# Tuning a nanobody against a chagasin domain

The target is a proteinase inhibitor I42 chagasin domain-containing protein from Euryarchaeota, possibly just one domain of it. The nanobody's site spans several strands and neighboring loops, mixing aromatic, polar and charged side chains.

Target sequence: MEITINGFWTTKAGDVDPQQSITTPVSDFRFFYQIRHDSKSRQKVITKIFLDEKEISLVHEWLSNDGKETNFFEIESKYRKPGTHSLKFQIFEPVSAAVDAGPGKMIYETDVFNLIYTE

Starting nanobody: QVQLVESGGGSVQAGGSLRLSCAASGNTSSLYYMGWFRQGPGKEREGVASIKRIVDQKYYTDSVKGRFTISQDNAKNTIYLQMNSLKPEDTAMYFCAGATDRDVDPDDPSEFDYWGRGTQVTVSS

Structure prediction before any mutation:
Amino acid sequence: MEITINGFWTTKAGDVDPQQSITTPVSDFRFFYQIRHDSKSRQKVITKIFLDEKEISLVHEWLSNDGKETNFFEIESKYRKPGTHSLKFQIFEPVSAAVDAGPGKMIYETDVFNLIYTE
Amino acid sequence: QVQLVESGGGSVQAGGSLRLSCAASGNTSSLYYMGWFRQGPGKEREGVASIKRIVDQKYYTDSVKGRFTISQDNAKNTIYLQMNSLKPEDTAMYFCAGATDRDVDPDDPSEFDYWGRGTQVTVSS
Repeated sequence: MEITINGFWTTKAGDVDPQQSITTPVSDFRFFYQIRHDSKSRQKVITKIFLDEKEISLVHEWLSNDGKETNFFEIESKYRKPGTHSLKFQIFEPVSAAVDAGPGKMIYETDVFNLIYTE
Repeated sequence: QVQLVESGGGSVQAGGSLRLSCAASGNTSSLYYMGWFRQGPGKEREGVASIKRIVDQKYYTDSVKGRFTISQDNAKNTIYLQMNSLKPEDTAMYFCAGATDRDVDPDDPSEFDYWGRGTQVTVSS
């Protein structure tokens, strides 16, 4: 399966296209991303999201059969400090077919994206 | 507690169009998914189209792709199903459904928490 995440966005910046670097105020806490894939069947993957190398979110994703799956994550106020932050996404197959199965084999990892918080 | 109320069902000839609406009331901020399911005569309930509300991610079953369009108006807590090029096999009771979990298979009716009473769609040849 070919699978990618090409960036992220936020509605406060007025952009609805994925970006690899975003500058936004520290009050901005919700960010969006899109998985692009070529899966022909409904299947589950797990996305981990890292801010400054710390896992901040784990998302279970049911991939649509139209080549894209859009989702969001939020950053807690304690992590929203002025300056340049790194974002990275990892995508995993689940360890099993069980509904709540955790992450198994990693199948994709992004380059580092930049989140620049202004006061 | 969420209530879902469908409207817009009726009878049309094959090739015609109908637009269904589903208004949500109550604790609507808890709904991550809303969608449409249908049950035809002698068939099990099946997914038709659904939407992940915050991100506007849409899902369609293969038999309606290209003919049906799901959309939402979040200010009104309402979803719509525009049904074009209707066929007799689209005849069914159509149900609005909502789910509160973020991790839901949008085609699986057992994962949806709230259901409307349904609206009948009848397509004659």

All structures and binding outcomes here are model predictions, so experiments might tell a different story.

Numbering runs sequentially along each chain, without an antibody scheme. Mutations are always in the nanobody, whose CDR2 and CDR3 loops make most of the contacts. Each candidate is built from and compared with the current lead, initially the starting design.

## Val55 to Tyr, Asp103 to Thr

Q: In CDR2, Val55 rests against target Phe32, Thr70, Asn71 and Phe72. In CDR3, Asp103 touches target His60. What happens with tyrosine and threonine, respectively?

A: The predicted loss is large, and the nanobody cannot be placed reliably. Tyrosine may crowd valine's niche, though either mutation could be responsible.

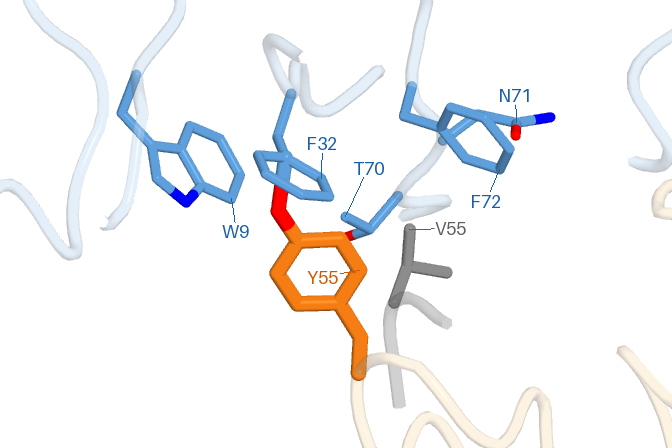
Val55 to Tyr (old side chain gray, new orange), with target Trp9, Phe32, Thr70, Asn71 and Phe72 in blue. Each close-up shows one of several predicted models, with close polar atoms joined by dashes; the text counts only contacts that most of the models share.

## Asp103 to Ser, Asp107 to Met

Q: Asp103 lies against target His60, and CDR3's Asp107 forms a salt bridge with target Arg42. How do serine and methionine compare?

A: This candidate is predicted to bind better and becomes the current lead. Ser103 still touches His60, while Met107 lies along Arg42. Burying less charge may outweigh the lost bridge, but the two effects cannot be separated.

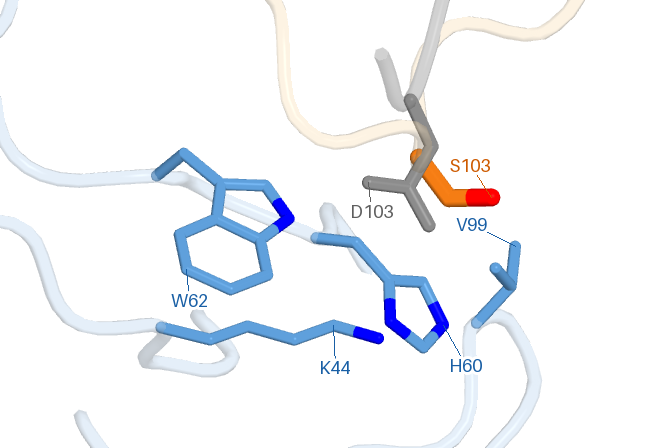
Asp103 to Ser, with target Lys44, His60, Trp62 and Val99.

## Ser103 to Arg

Q: Ser103 contacts only target His60. What does a long, positive arginine do here?

A: It is expected to enhance affinity and is carried forward. Arg103 keeps His60, reaches target Val99 and Asp100, and hydrogen-bonds to target Trp62 through its backbone. Extra reach probably helps, perhaps along with attraction to the acidic Asp100.

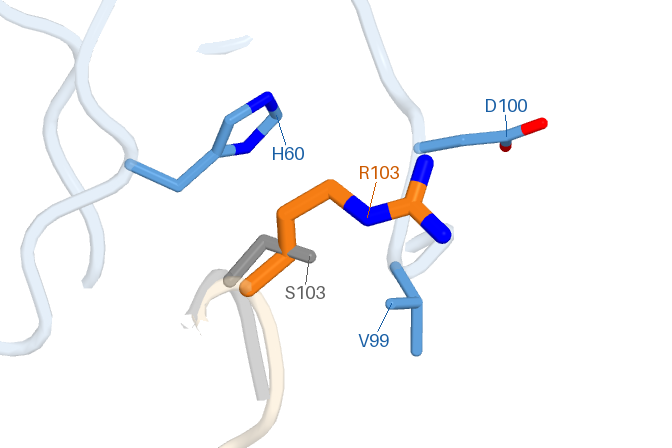
Ser103 to Arg, with target His60, Val99 and Asp100.

## Tyr32 to Ile, Val55 to Gln, Tyr59 to His

Q: CDR1's Tyr32 hydrogen-bonds to target Asn71 and touches Phe72, Val55 sits between target Phe32 and the Thr70–Phe72 strand, and CDR2's Tyr59 meets target Ser64 and Glu69. What follows from isoleucine, glutamine and histidine?

A: The trio comes out ahead in the prediction and becomes the current lead. Gln55 keeps valine's packing and adds hydrogen bonds to target Asn71 and the Thr70 backbone. His59 retains a hydrogen bond to Glu69 and adds one to the target's Trp62 backbone. These plausibly offset the costs: Ile32 has no lasting contact, and nanobody Lys52 and Gln57 each give up a bond to Thr70.

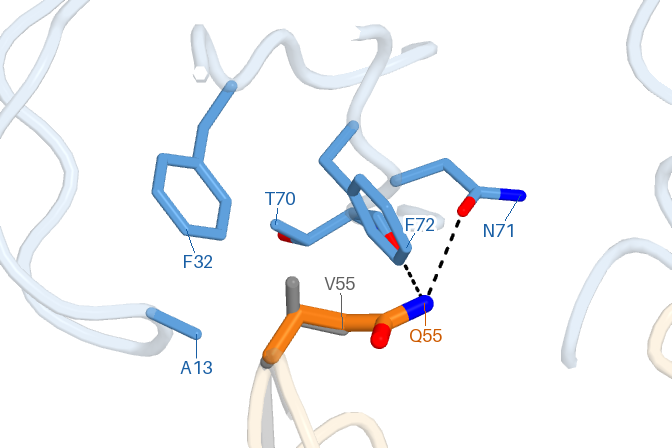
Val55 to Gln, with target Phe32, Thr70, Asn71 and Phe72.

## Lys52 to Phe, Arg103 to Lys, Glu111 to Ala

Q: CDR2's Lys52 forms a salt bridge with target Glu69, Arg103 rests on target His60 and Val99, and CDR3's Glu111 grazes Val99. What about phenylalanine, lysine and alanine?

A: They are predicted to destabilize the complex severely, leaving no dependable binding mode. Phenylalanine cannot replace the salt bridge, one possible cause among several.

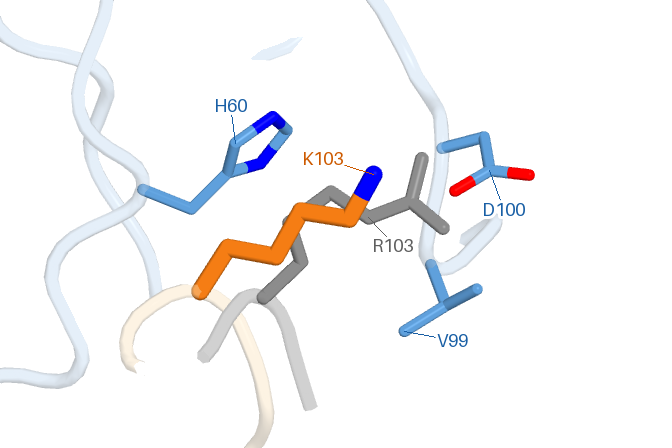
Arg103 to Lys, with target His60, Val99 and Asp100.

## His59 to Gln, Arg102 to Ser

Q: His59 hydrogen-bonds to target Glu69 and the Trp62 backbone. CDR3's Arg102 lies on target Phe72, bonding to its backbone and to Asn71. How do glutamine and serine fare?

A: This candidate is predicted to bind much worse. Gln59 keeps the Trp62 bond but loses Glu69, as does nanobody Lys52. Ser102 only brushes target His60 and is probably too short to reach arginine's partners.

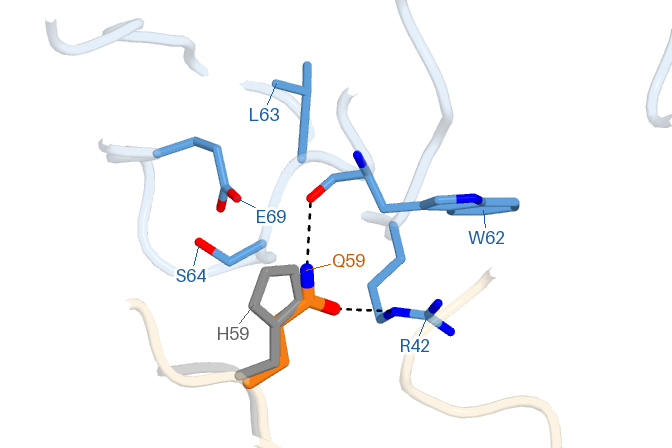
His59 to Gln, with target Arg42, Trp62, Ser64 and Glu69.

## Asp101 to Ala

Q: Asp101 in CDR3 makes only glancing contact with target Val99. What does alanine change?

A: It is expected to reduce affinity sharply. Ala101 has no persistent contact, while neighboring Arg102 loses its bond to target Asn71 and Arg103 leaves Val99. Asp101's own contact cannot explain so large an effect, suggesting that it holds the loop in shape.

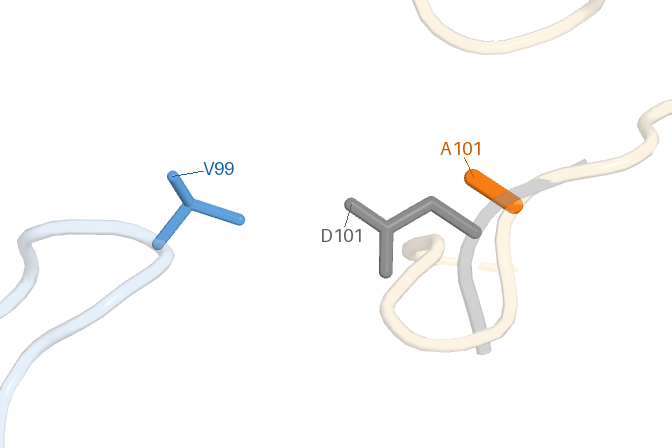
Asp101 to Ala, with target Val99.

## Asp56 to Asn, Pro106 to Asp

Q: CDR2's Asp56 skims target Ala13, and CDR3's Pro106 sits against target Trp62. What if they become asparagine and aspartate?

A: Predicted binding is essentially unchanged, so the current lead stays. Asp106 gains a salt bridge with target Arg42, and Asn56 has no regular partner. Losing proline's packing and hydrogen bonds elsewhere to target Trp62 and Asn65 may cancel the benefit.

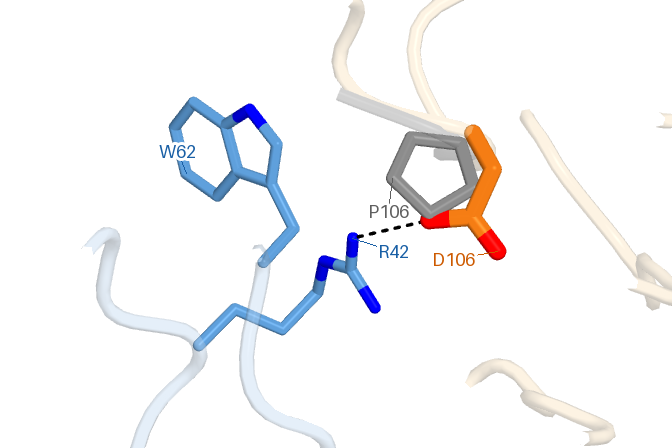
Pro106 to Asp, with target Arg42 and Trp62.

## Asp105 to Ser

Q: Asp105 in CDR3 forms a salt bridge with target Arg42 and leans on target Trp62. How does serine compare?

A: The result is a large predicted loss, with no trustworthy placement. Since this mutation stands alone, aspartate's charge, reach or both appear important beside Arg42.

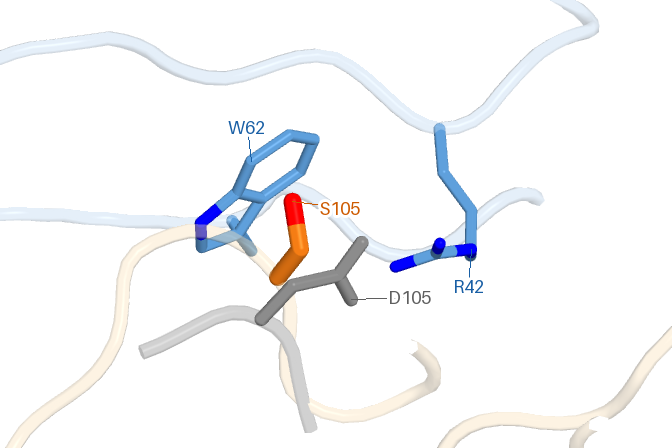
Asp105 to Ser, overlaid on the current lead's pose, with target Arg42 and Trp62.

## Arg103 to Ser

Q: Arg103 spans target His60 and Val99. What does returning to serine do in the current lead?

A: The candidate comes out far behind in the prediction. Ser103 touches only His60, and nanobody His59 loses its bond to the target's Trp62 backbone. Arginine's reach toward Val99 again seems valuable.

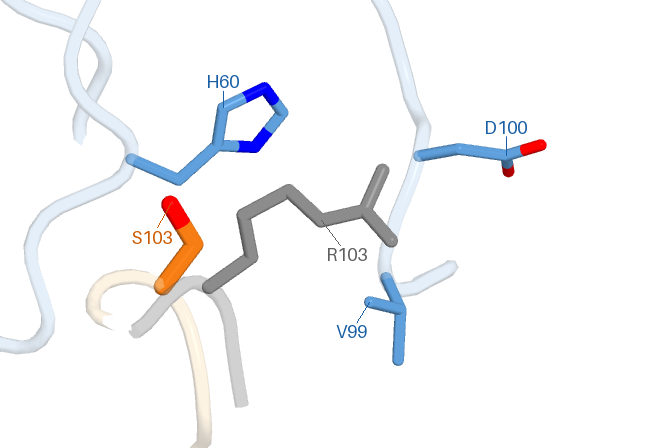
Arg103 to Ser, with target His60, Val99 and Asp100.

## Asp56 to Gly, Arg102 to Phe, Val104 to Gln

Q: Asp56 grazes target Ala13, Arg102 bonds to target Asn71 and Phe72, and CDR3's Val104 brushes target Trp62 and Val99. What do glycine, phenylalanine and glutamine bring?

A: Modelled affinity falls steeply, and the binding geometry becomes uncertain. A phenyl ring cannot supply arginine's hydrogen bonds, although the other mutations might also disturb their loops.

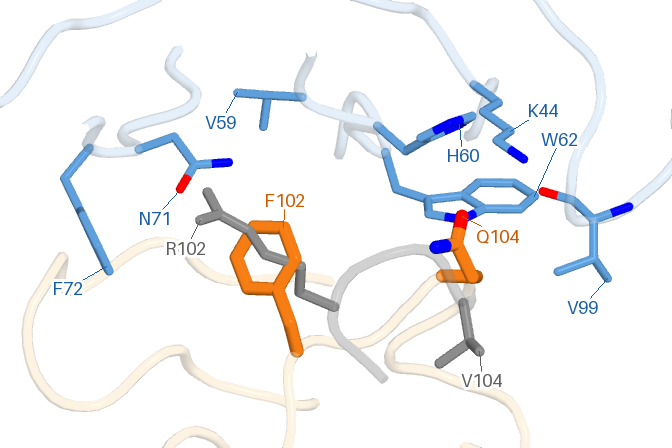
Arg102 to Phe and Val104 to Gln, with target His60, Trp62, Asn71, Phe72 and Val99.

## Gln55 to Val, His59 to Tyr

Q: Gln55 hydrogen-bonds to target Thr70 and Asn71, and His59 to target Trp62 and Glu69. What if the original valine and tyrosine return while Ile32 stays?

A: The candidate is predicted to bind worse. Val55 still fills its niche and Tyr59 bonds to Glu69, but the other hydrogen bonds disappear. This supports Gln55 and His59 as a pair, without showing which matters more.

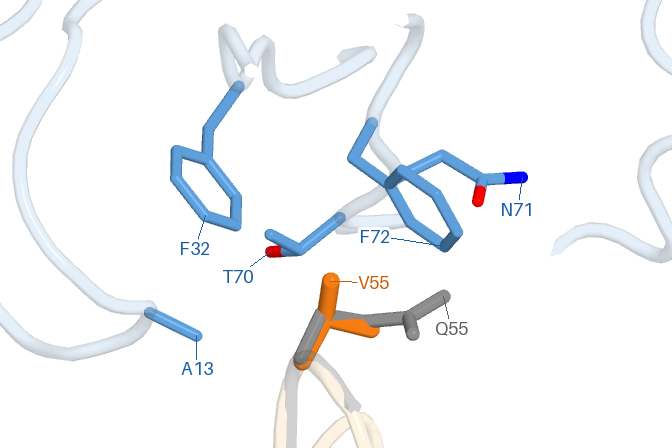
Gln55 to Val, with target Ala13, Phe32, Thr70, Asn71 and Phe72.

## Gln55 to Leu, Arg102 to Trp, Asp105 to Met

Q: Gln55 and Arg102 bond to the target's Thr70–Phe72 strand, while Asp105 pairs with target Arg42. How do the more hydrophobic leucine, tryptophan and methionine fare?

A: They are expected to reduce affinity greatly, and no convincing complex emerges. Hydrophobic bulk apparently cannot replace this set of polar contacts.

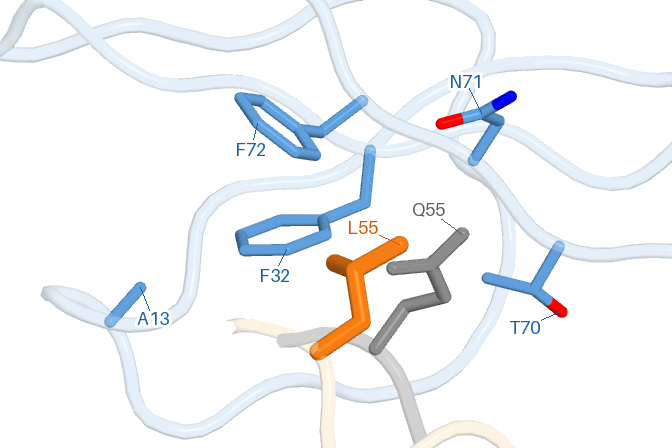
Gln55 to Leu, with target Phe32, Thr70, Asn71 and Phe72.

## Gln55 to Val, His59 to Tyr, Arg103 to Asp

Q: Gln55 bonds to target Thr70 and Asn71, His59 bonds to target Trp62 and Glu69, and Arg103 meets target His60 and Val99. What does restoring valine, tyrosine and aspartate do?

A: The predicted loss is large, exceeding that from restoring only Val55 and Tyr59, which points to position 103. Asp103 bonds to the His60 backbone but misses Val99, and its charge may sit poorly near target Asp100.

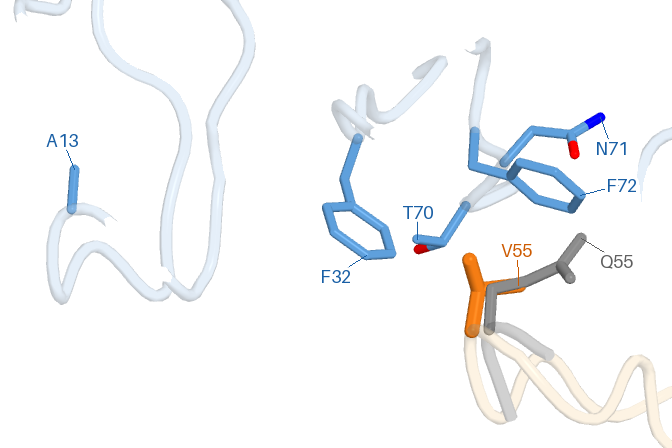
Gln55 to Val, with target Phe32, Thr70, Asn71 and Phe72.

## Ile54 to Asn, Pro106 to Tyr

Q: CDR2's Ile54 nestles against target Arg30 and Phe72, and Pro106 against target Trp62. What happens with asparagine and tyrosine?

A: The pair is predicted to destabilize the complex greatly, leaving its arrangement unclear. Asparagine may weaken hydrophobic packing, or replacing the rigid proline may reshape CDR3.

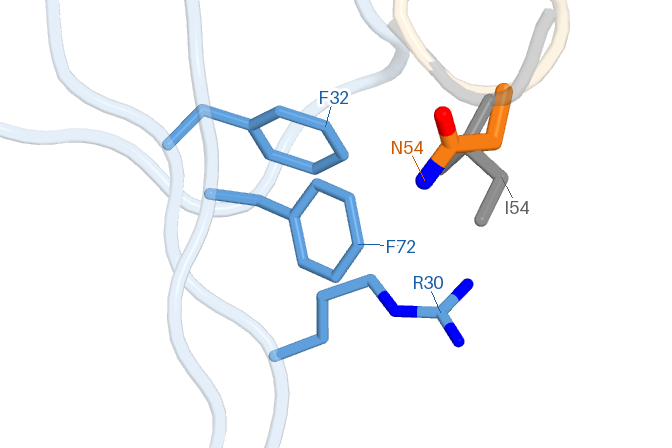
Ile54 to Asn, overlaid on the current lead's pose, with target Arg30, Phe32 and Phe72.

## Asp56 to Tyr, His59 to Asn

Q: Asp56 lightly contacts target Ala13, while His59 links target Trp62 and Glu69. How do tyrosine and asparagine compare?

A: They come out behind in the prediction. Tyr56 finds no stable partner, Asn59 merely skims target Ser64 and Glu69, and framework contacts with target Asn65 thin out. Asparagine may be too short to span histidine's partners.

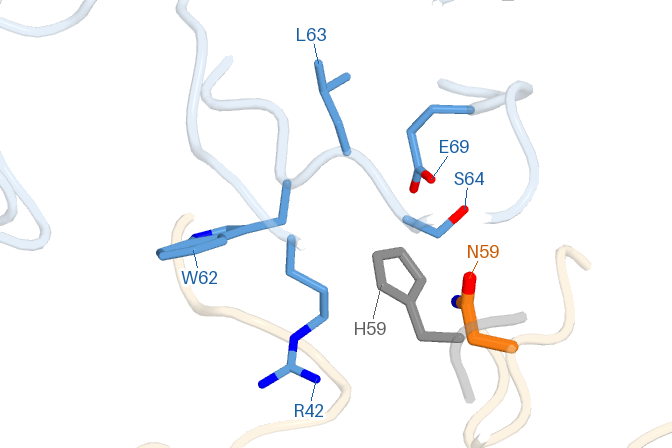
His59 to Asn, with target Arg42, Trp62, Ser64 and Glu69.

## Gln55 to Asn, Arg102 to Leu

Q: Gln55 and Arg102 both hydrogen-bond to target Asn71 and the adjacent backbone. What do asparagine and leucine do there?

A: Predicted binding is far worse, with no reliable docking arrangement. The shorter amide may miss the strand, and leucine's side chain cannot hydrogen-bond at all.

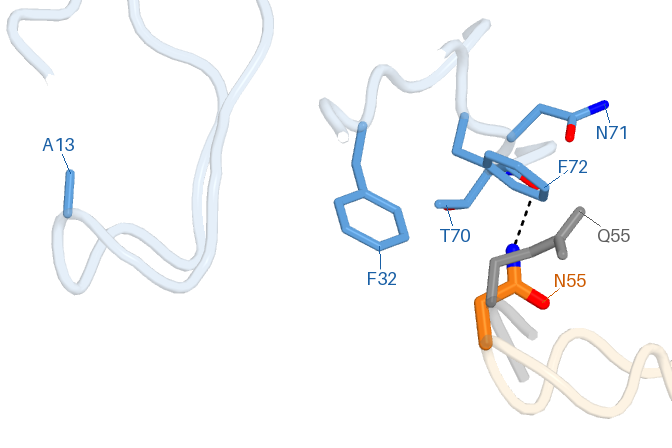
Gln55 to Asn, with target Phe32, Thr70, Asn71 and Phe72.

## Gln55 to Ser, Arg103 to Glu, Asp105 to Glu

Q: Gln55 engages the target's Thr70–Phe72 strand, Arg103 its His60 and Val99, and Asp105 its Arg42 and Trp62. What follows from serine and two glutamates?

A: This candidate falls far behind in the prediction. Glu105 keeps the salt bridge and bonds to Trp62, while Glu103 bonds to His60. However, Glu103 misses Val99, and Ser55 loses Phe72 and the Asn71 bond. Those losses, or the charge reversal at 103, may outweigh the new bonds.

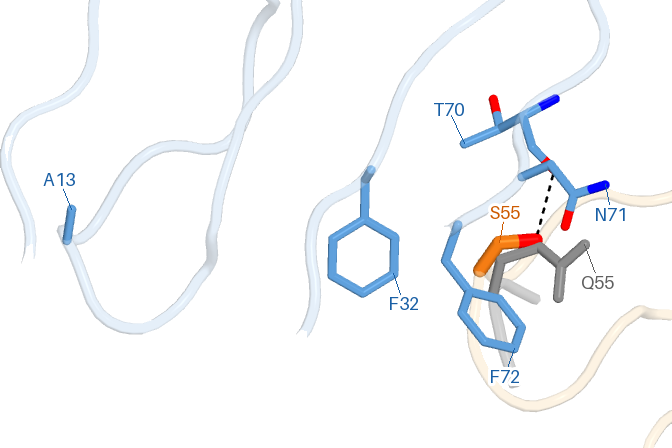
Gln55 to Ser, with target Phe32, Thr70, Asn71 and Phe72.

## The final design

The best design is the fourth candidate, which is predicted to bind far better than the start. Altogether it carries Tyr32 to Ile, Val55 to Gln, Tyr59 to His, Asp103 to Arg and Asp107 to Met, and its interface is modelled with confidence.

Final sequence: QVQLVESGGGSVQAGGSLRLSCAASGNTSSLIYMGWFRQGPGKEREGVASIKRIQDQKHYTDSVKGRFTISQDNAKNTIYLQMNSLKPEDTAMYFCAGATDRRVDPMDPSEFDYWGRGTQVTVSS

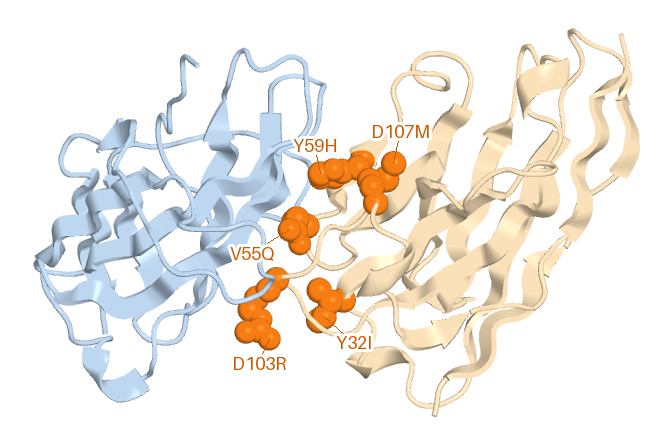
The whole final complex, with the target pale blue, the nanobody pale orange and side chains that differ from the start as orange spheres.

## What this target wants from a binder

In CDR2, the predictions favor side chains that both pack and hydrogen-bond: Gln55 at the target's Thr70–Phe72 strand, together with His59 between target Trp62 and Glu69. Around them, the best design keeps positive Lys52 opposite Glu69, hydrophobic Ile54 on Phe72, and framework hydrogen bonds to target Asn65.

In CDR3, they favor a long Arg103 across target His60 and Val99, acidic Asp105 beside target Arg42, and Asp101, probably as loop support. Single mutations back all three. Arg102, bonding to target Asn71 and Phe72, also looks important, though it is only ever replaced alongside other residues.

The predictions argue against short or acidic residues at 103, swapping the central polar contacts for hydrophobic bulk, and assuming that a residue with little target contact is free to change.